Mutating an antibody Fv against a Marinomonas GCN5-related N-acetyltransferase

The target was a GCN5-related N-acetyltransferase from Marinomonas: MTPILRTTELIDIDKITALNCMSNPFPWSDRLIKESILNRVSWVLESTSNDSDDGKVVAWLVASSICGQSELELVLVDKAERRKGYAESLLLVWKQWALEHQHDELQLEVRESNNGAIRLYKKMGFEEVGRRKNYYTNDSGKEAACLMSLFLK

The starting Fv, numbered sequentially along each chain: VH: QVQLVESGPEMRKPGESLKISCKTSGYSLLFDNVAWVRQLPGKGLQWMGIINPVFREARYHPSVQGHVTMSTDSSLTTAYLQWSSLKASDTGIYYCARFRLTKTSTDPYFSWGQGTLVTVSS VL: DIQLTQSPDSLAVSLGERATINCKSSQSLLSSYSQRNYLAWYQHKSGQPPKLLFFWASTRASGVSDRFSGSGSGTDFTLTIDNLQAEDVALYYCQHLGYHTGNFGQGTKLEIK

Predicted structure:
């Protein structure tokens, strides 16, 4: 069954917390999740078999918006639901929302070792615009962040 | 109030194809599900189905499954309803409707097209 | 599949009086998650698109007269029109407002007695 796309609502907190716990390698605190729902733009994909209430949140994207620029804060996909295009779908949602709200640029940071995410962002039209050395921690020490931008104008 | 603009009235013969449209005025369908609802002569409103514009996947009422196709354009501003082979029994008025899915917001977005008269006769 | 049955199929009511239309669902429409009833009411006049009156059974849509009210929960729902006016002559429908389905009741014809 194709998931439902919708804007995140406060009622979604428990389902997003479950997604975060099970599928985020660097889990956000409950407080940050709630703050993000209240103060940022975000969207969920909700899996339901029918019009029933037993569905779950299978993907979540949250972004900030300041002065015509929007930055990706997090994109999560349920481990069991990966490779179904859900991250790409939410990135399209974010891009279209930004266009409709007169943004000039989308921005993100990603681990340089995360080649899958980097390929997806490039497919979406993002370009690398810089790097931050020793930004992320990994098992062998530190690694750089790849800074990427999508210019809308 | 956002308007949906449907394509104009159509006259066709049985067996012919037809594609009618439902276009938003400068707004994307990204957050909206698009439903098609018909009224056949002497009948009430009948739900035909719904399309998820992000995934471009439609669910059809059994009475039209395999007979019609729902789709959207690449810019996500237009929804389509299409027949590969019309029947005389398809004569009726066809409405598109869009609504935004919410769980608790008191401002769900609803909008209806004006309707497209489809006449199928020999 | 959710079936909606309206009653009566047709009614005639004098100007200024109250019209009552019922809708019964084959299954509960009350969500335990959102605490909303997934039912909408519409007015449909010939030559016009359907007009939304209520969503979630009792939440009034923008521009709908306060003479109209929606009530009920679970499987039983009611549309009430007080102080009936000539412009209220129309067909009235309930709809299961689901994420993937949206079946209508069979409709109720309201006329002036």
């Amino acid at each position: 069954m194709t998931p439902i796309l919708r804007t995140t609502e406060l009622i979604d907190i428990d389902k997003i917390t479950a997604l975060n716990c099970m599928s985020n390698p660097f889990p956000w605190s409950d407080r940050l999740i709630k703050e993000s729902i209240l103060n940022r733009v975000s969207w969920v994909l909700e899996s339901t078999s029918n019009d029933s209430d037993d569905g779950k949140v299978v993907a979540w994207l949250v972004a900030s918006s300041i002065c015509g620029q929007s930055e990706l804060e997090l994109v999560l996909v349920d481990k069991a639901e990966r490779r179904k295009g859900y991250a790409e779908s939410l990135l399209l949602v974010w891009k279209q929302w930004a266009l409709e709200h007169q943004h000039d640029e989308l921005q993100l940071e990603v681990r340089e070792s995360n080649n899958g995410a980097i390929r997806l962002y490039k497919k979406m039209g993002f370009e690398e615009v810089g790097r931050r050395k020793n930004y992320y921690t990994n098992d062998s020490g530190k690694e750089a962040a790849c800074l990427m931008s999508l210019f809308l104008k | 109030q956002v308007q949906l603009v449907e394509s104009g009235p159509e006259m066709r013969k049985p067996g012919e194809s037809l594609k009618i449209s439902c276009k938003t005025s400068g707004y994307s369908l990204l957050f909206d599900n698009v439903a098609w609802v018909r009224q056949l002569p002497g009948k009430g409103l009948q739900w035909m189905g719904i399309i998820n514009p992000v995934f471009r996947e439609a669910r059809y009422h059994p009475s039209v499954q395999g007979h019609v196709t729902m789709s959207t354009d690449s810019s996500l501003t237009t929804a389509y309803l299409q027949w590969s082979s019309l029947k005389a029994s398809d004569t009726g008025i066809y409405y598109c409707a869009r609504f935004r899915l919410t769980k608790t917001s008191t401002d769900p977005y609803f909008s209806w097209g004006q309707g497209t008269l489809v006449t199928v006769s020999s | 599949d959710i079936q909606l049955t309206q009653s009566p199929d047709s009614l005639a009511v004098s100007l200024g009086e109250r019209a009552t239309i019922n809708c019964k669902s084959s299954q509960s429409l009350l969500s335990s998650y959102s605490q909303r009833n997934y039912l909408a009411w519409y007015q449909h006049k010939s030559g016009q698109p359907p007009k939304l009156l209520f969503f979630w059974a009792s939440t009034r849509a923008s521009g709908v007269s306060d003479r109209f009210s929606g009530s009920g929960s679970g499987t039983d729902f009611t549309l009430t029109i007080d102080n009936l006016q000539a412009e209220d002559v129309a067909l009235y429908y309930c709809q299961h407002l689901g994420y993937h389905t949206g079946n209508f009741g069979q409709g109720t014809k309201l006329e002036i007695k």

Nothing was measured in a lab, so every structure and outcome here is a computational prediction.

1. The first variant combined VL H100Q and T101Y. VL H100 lay against target M1, I4 and N50 and hydrogen-bonded to T48, and both original residues hydrogen-bonded to target D51. The modelled interface deteriorated sharply, and the starting Fv remained the parent sequence. No reliable binding pose emerged. Disrupting the bonds to the target's T48–D51 loop was a plausible cause, though either mutation could have been responsible.

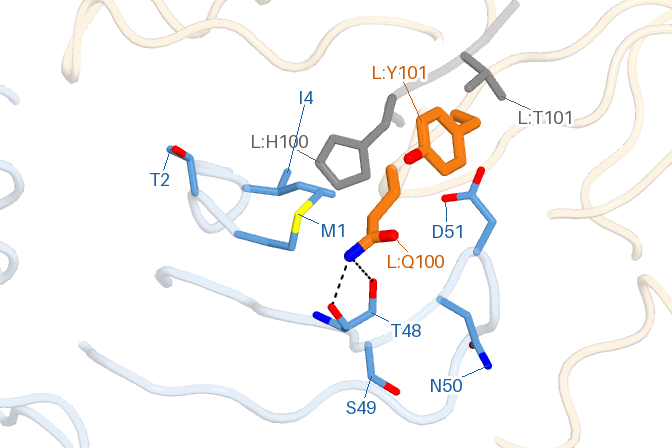
VL H100Q and T101Y near target I4, T48, N50 and D51, with old side chains in gray, new ones in orange and target residues in blue. Each close-up shows one of several predicted models, with close polar atoms joined by dashes; a bond that most other predictions lack is treated as absent in the text.

2. VL S34G came with VL H96Y. The serine only grazed target I11, while the histidine rested against target D51. This pair made the modelled interface much worse and was dropped. The Fv could not be placed with confidence, so any explanation is tentative: tyrosine may have crowded D51, or glycine may have loosened CDR-L1.

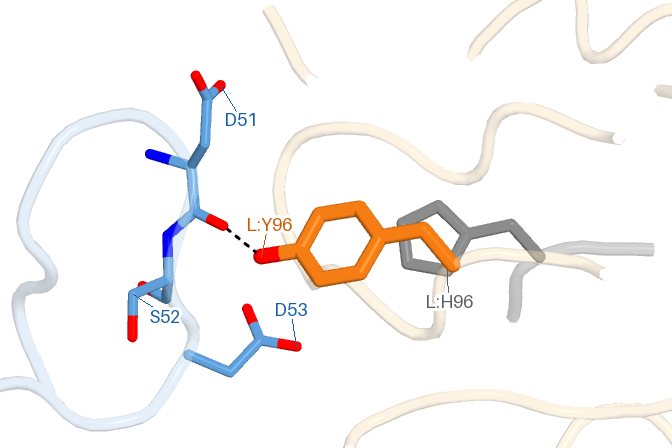
VL H96Y beside target D51, S52 and D53.

3. VL Y33Q and Y99R replaced two tyrosines. VL Y33 touched target I11 and K15 and hydrogen-bonded to D12 and the I11 backbone; VL Y99 touched target I4 and made a backbone hydrogen bond with D51. A large deterioration of the modelled interface ruled the pair out. The binding geometry became uncertain, perhaps because flexible polar side chains covered the two isoleucines less well than aromatic rings.

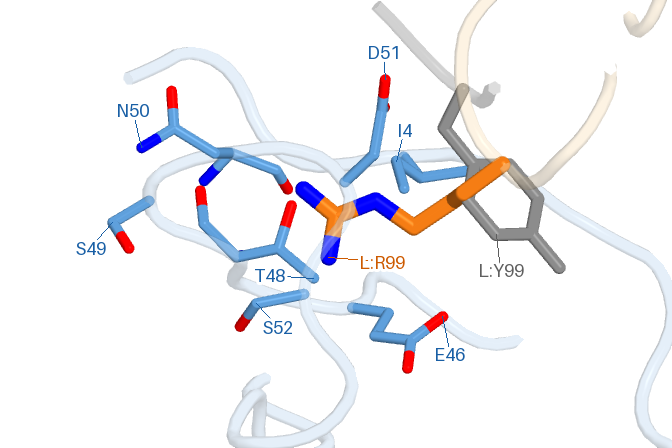
VL Y99R with target I4, E46, T48 and D51.

4. VH F31P and V54L were tried together. VH F31 sat against target W43, V93 and W97, and VH V54 against target L5 and S89. The modelled interface improved, and both mutations entered the parent sequence. Proline exchanged the phenylalanine's contacts for target L5, while leucine kept the valine's and added V93. Nearby, VH Y27 reached target E100, although VH L30 lost Q96. The pair probably fitted the hydrophobic L5/V93 patch better, but their contributions could not be separated.

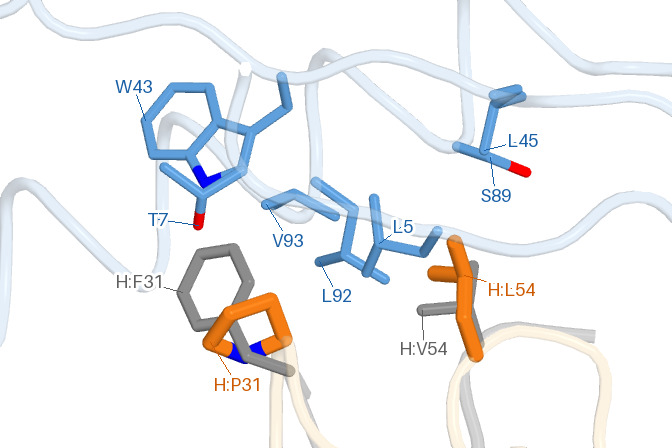
VH F31P and V54L among target L5, W43, S89 and V93.

5. VH F55V shrank a CDR-H2 residue whose ring contacted target T2, P3, L45, Y86 and S89. The modelled interface deteriorated severely, so phenylalanine stayed. There was no dependable pose to inspect. Valine is hydrophobic too, but it was probably too short to span a site formed by the target's N-terminus, a strand and a helix.

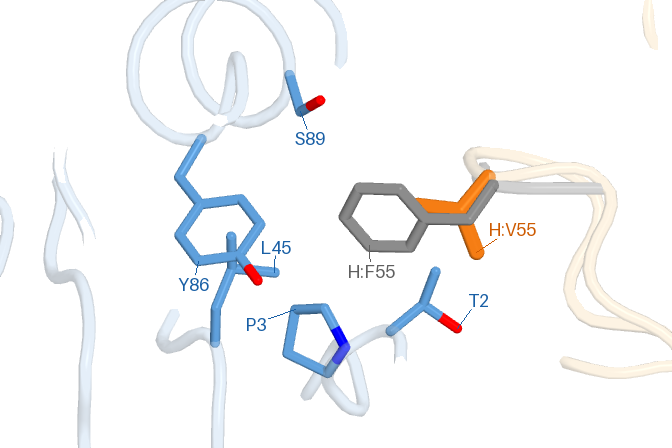
VH F55V with target T2, P3, L45, Y86 and S89.

6. VH E57L swapped an acid for a nonpolar side chain in CDR-H2. The glutamate had touched target T2 and hydrogen-bonded to it. The result was a far poorer modelled interface, and the parent sequence was kept. The prediction settled on no clear pose. Leucine's side chain cannot accept a hydrogen bond, which may have mattered beside the target's polar N-terminus.

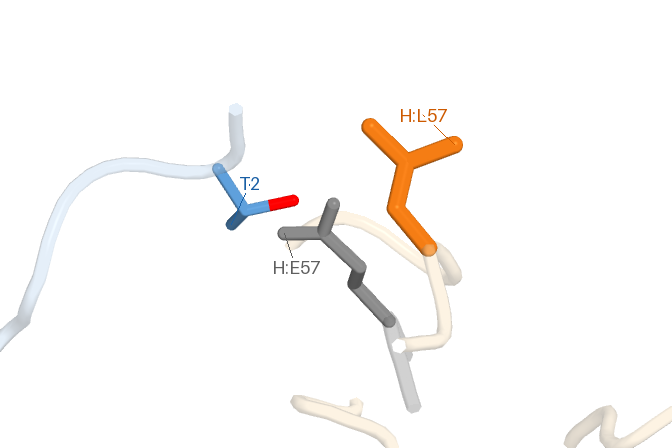
VH E57L next to target T2.

7. VL S32A and Y33T altered neighbours in CDR-L1. VL S32 had no consistent target contact, whereas VL Y33 lay across target I11, K15 and D53 and hydrogen-bonded to the I11 backbone. The modelled interface deteriorated, and neither mutation was kept. Alanine also found no steady partner, and threonine only brushed I11. Losing the tyrosine's reach seemed the likelier cause, though it was not tested alone.

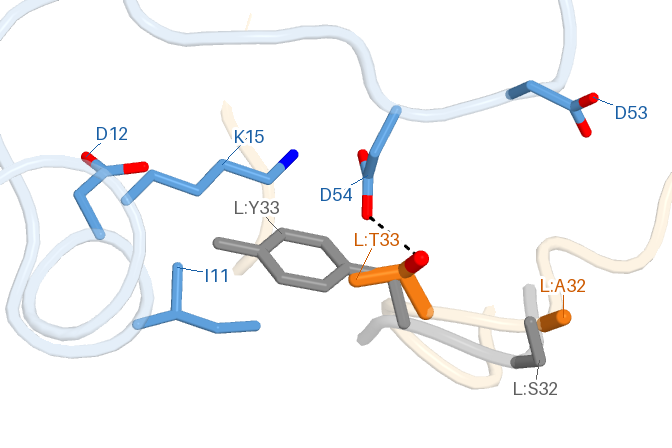
VL S32A and Y33T near target I11, K15 and D53.

8. VH L30G was paired with VH K103D. The leucine touched target V93. The lysine, in CDR-H3, formed a salt bridge with target E46, made a backbone hydrogen bond with E9 and contacted R6 and I11, sitting close to the positive charges of R6 and K15. The modelled interface worsened greatly, and the variant was discarded. No trustworthy pose remained. Repulsion between aspartate and E46 could have outweighed any attraction to those basic neighbours, and glycine also removed a hydrophobic side chain.

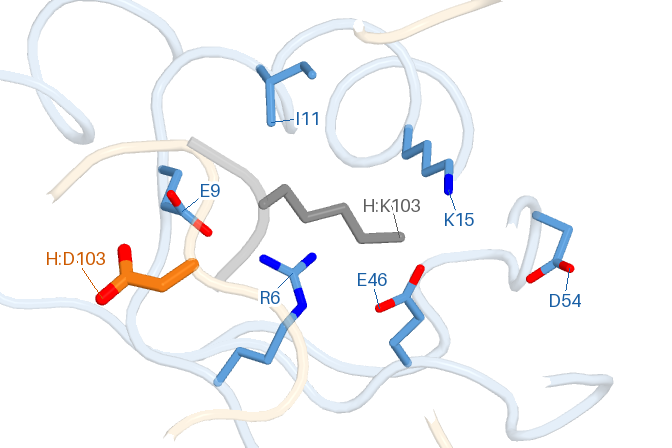
VH K103D among target R6, E9, K15 and E46.

9. VH L101F and VL H100R changed both CDR3 loops. The leucine contacted target I4 and R6; the histidine contacted target I4, N50 and D51, with a backbone hydrogen bond to D51. Together they improved the modelled interface and were carried forward. Phenylalanine kept the leucine's partners, while arginine retained the D51 bond and hydrogen-bonded to the backbones of target T2, T48 and N50. Its long side chain may have tied the target's N-terminus to the adjacent loop, though the larger VH residue could also have helped.

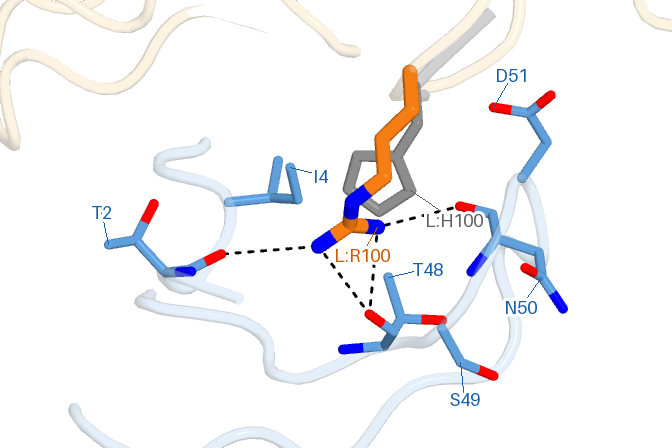
VL H100R with target T2, T48, N50 and D51.

10. VH N52Y enlarged a CDR-H2 residue that hydrogen-bonded to the backbone of target P3. The modelled interface improved, and tyrosine joined the parent sequence. It rested against target I4 instead of making that bond, and VH E57 lost a bond to the target T2 backbone. Covering the hydrophobic isoleucine was apparently worth more than those polar contacts.

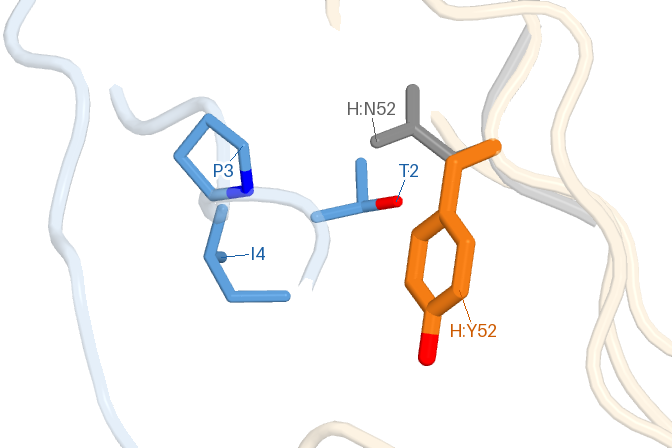
VH N52Y beside target T2, P3 and I4.

11. VH S28V and E57D affected residues that touched target Q96 and T2, respectively. A poorer modelled interface resulted, leaving the parent sequence unchanged. Valine still touched Q96 and aspartate hydrogen-bonded to T2, so the local contacts did not explain the decline. Losses elsewhere may have contributed: VH Y27 no longer lay against target E100, and VH T102 lost its hydrogen bond to target E9.

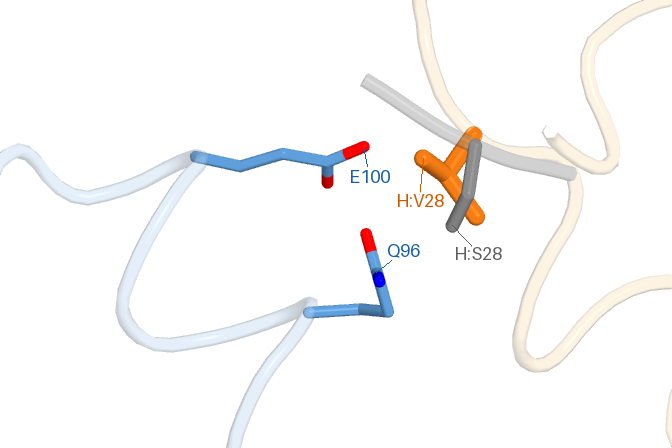
VH S28V near target Q96 and E100.

12. VH Y52N and L54V restored two starting residues. The tyrosine had covered target I4, and the leucine target L5, S89 and V93. The modelled interface deteriorated steeply, so VH Y52 and L54 were retained. Asparagine only skimmed L5, valine fell short of V93, and CDR-H3 lost some contacts with target E9 and D53. This agreed with tyrosine's benefit in variant 10, although the leucine's own share remained unknown.

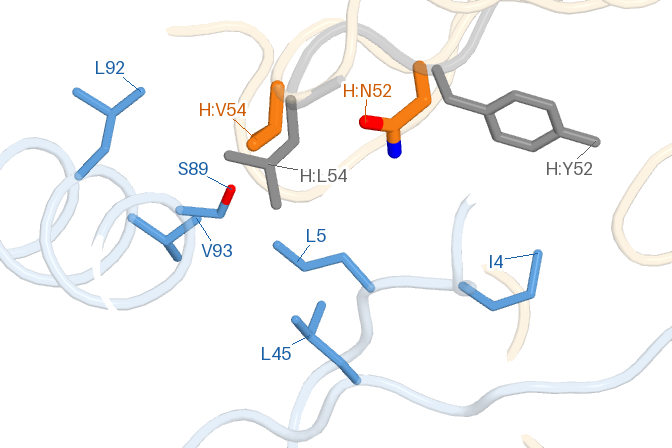
VH Y52N and L54V with target I4, L5, S89 and V93.

13. VL S31F replaced a CDR-L1 serine that hydrogen-bonded to target D53. The modelled interface became much worse, and the mutation was rejected. No convincing complex was predicted. Phenylalanine has no hydroxyl to offer the aspartate, and its bulk probably suited this acidic loop poorly.

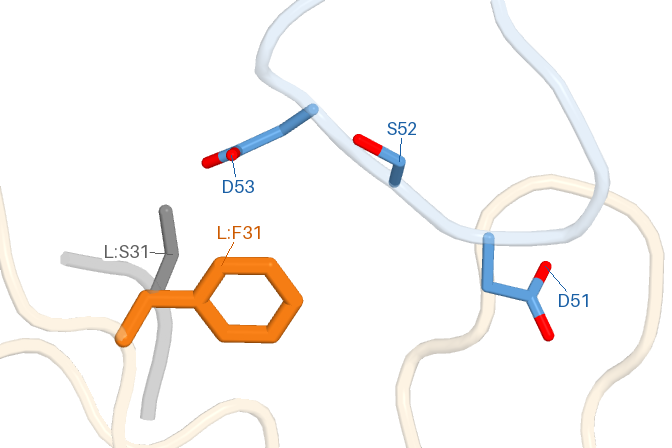
VL S31F beside target D51, S52 and D53.

14. VH E57R reversed the charge of the residue lying against target T2. The deterioration in the modelled interface was large, and glutamate stayed. Without a well-defined pose, the new contacts could not be read. Taken with the leucine and aspartate variants, this suggested that both negative charge and length mattered, although aspartate was only tested alongside another mutation.

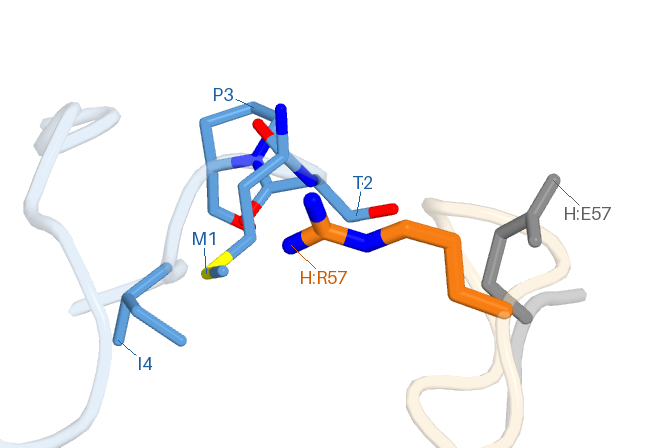
VH E57R near target M1, T2, P3 and I4.

15. VH F55S put a small polar residue in place of the ring contacting target T2, P3, L45 and Y86. The modelled interface deteriorated heavily, and the parent sequence stood. As with valine, the Fv had no reliable placement. That both a polar and a nonpolar replacement fared so badly pointed to a need for the ring's size and shape.

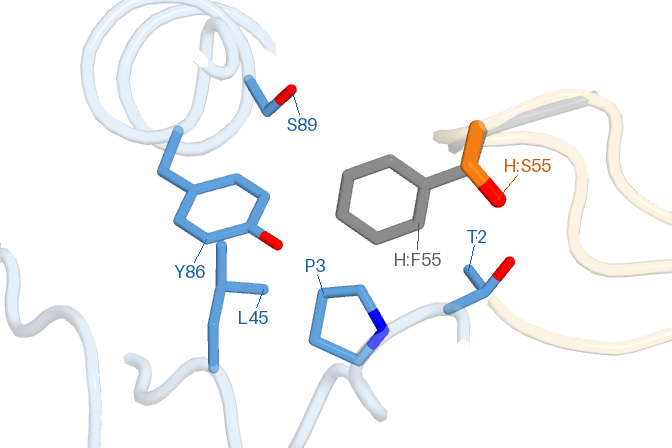
VH F55S with target T2, P3, L45 and Y86.

16. VH Y27N was combined with VL R100K. The tyrosine lay against target L99 and E100. The arginine touched target M1, I4 and N50, bonded to the T2, T48 and N50 backbones, and made a backbone hydrogen bond with D51. The modelled interface worsened, and neither mutation was adopted. Asparagine hydrogen-bonded to E100 but lost L99, while lysine kept only the D51 bond. Positive charge alone seemed unable to replace arginine's branched hydrogen-bonding group, though losing the tyrosine may also have counted.

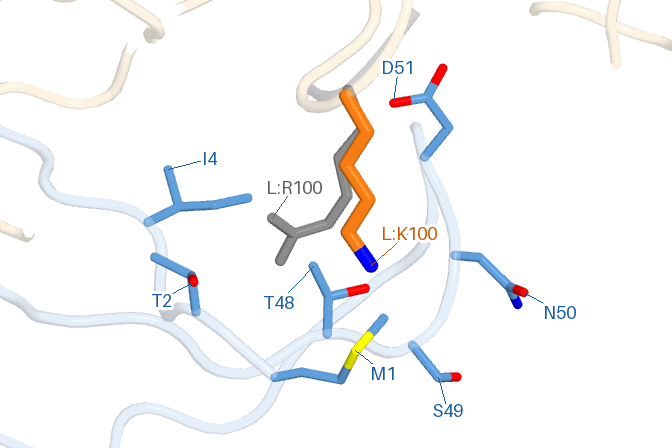
VL R100K with target T2, I4, T48, N50 and D51.

The best design was variant 10, carrying VH F31P, N52Y, V54L and L101F plus VL H100R. Its modelled interface was confidently predicted and far better than the starting one.

Its sequence: VH: QVQLVESGPEMRKPGESLKISCKTSGYSLLPDNVAWVRQLPGKGLQWMGIIYPLFREARYHPSVQGHVTMSTDSSLTTAYLQWSSLKASDTGIYYCARFRFTKTSTDPYFSWGQGTLVTVSS VL: DIQLTQSPDSLAVSLGERATINCKSSQSLLSSYSQRNYLAWYQHKSGQPPKLLFFWASTRASGVSDRFSGSGSGTDFTLTIDNLQAEDVALYYCQHLGYRTGNFGQGTKLEIK

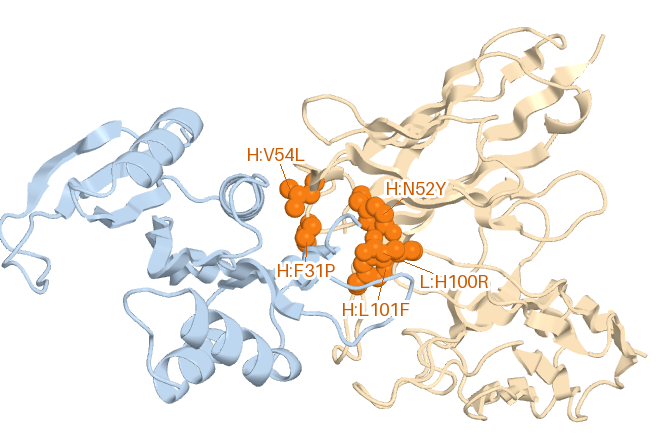
The whole final complex, with the target in pale blue, the Fv in pale orange and side chains that differ from the start as orange spheres.

Against this target, the predictions favored large hydrophobic side chains around the N-terminal strand and neighbouring helix. The clearest evidence was for aromatic rings at VH 55, against target P3, L45 and Y86, and at VH 52, against target I4. VH P31 and L54 near target L5, and VH F101 on target I4 and R6, were supported only as members of pairs. The same caution applied to keeping tyrosines at VH 27, VL 33 and VL 99.

Along the target's T48–D54 loop, the predictions favored hydrogen-bonding residues: arginine at VL 100 for the backbone and serine at VL 31 for D53, with VL H96 and T101 engaging D51. They also preferred glutamate at VH 57 beside target T2. The best design kept VH K103 paired with target E46, and VH residues 102–105 hydrogen-bonded to target E9.

The changes to avoid, going by these predictions, were shrinking the interface aromatics, replacing VH E57 and putting bulky rings in place of the polar residues facing target D51 and D53. On the weaker evidence of paired mutations, aspartate at VH 103 and lysine at VL 100 were also disfavored.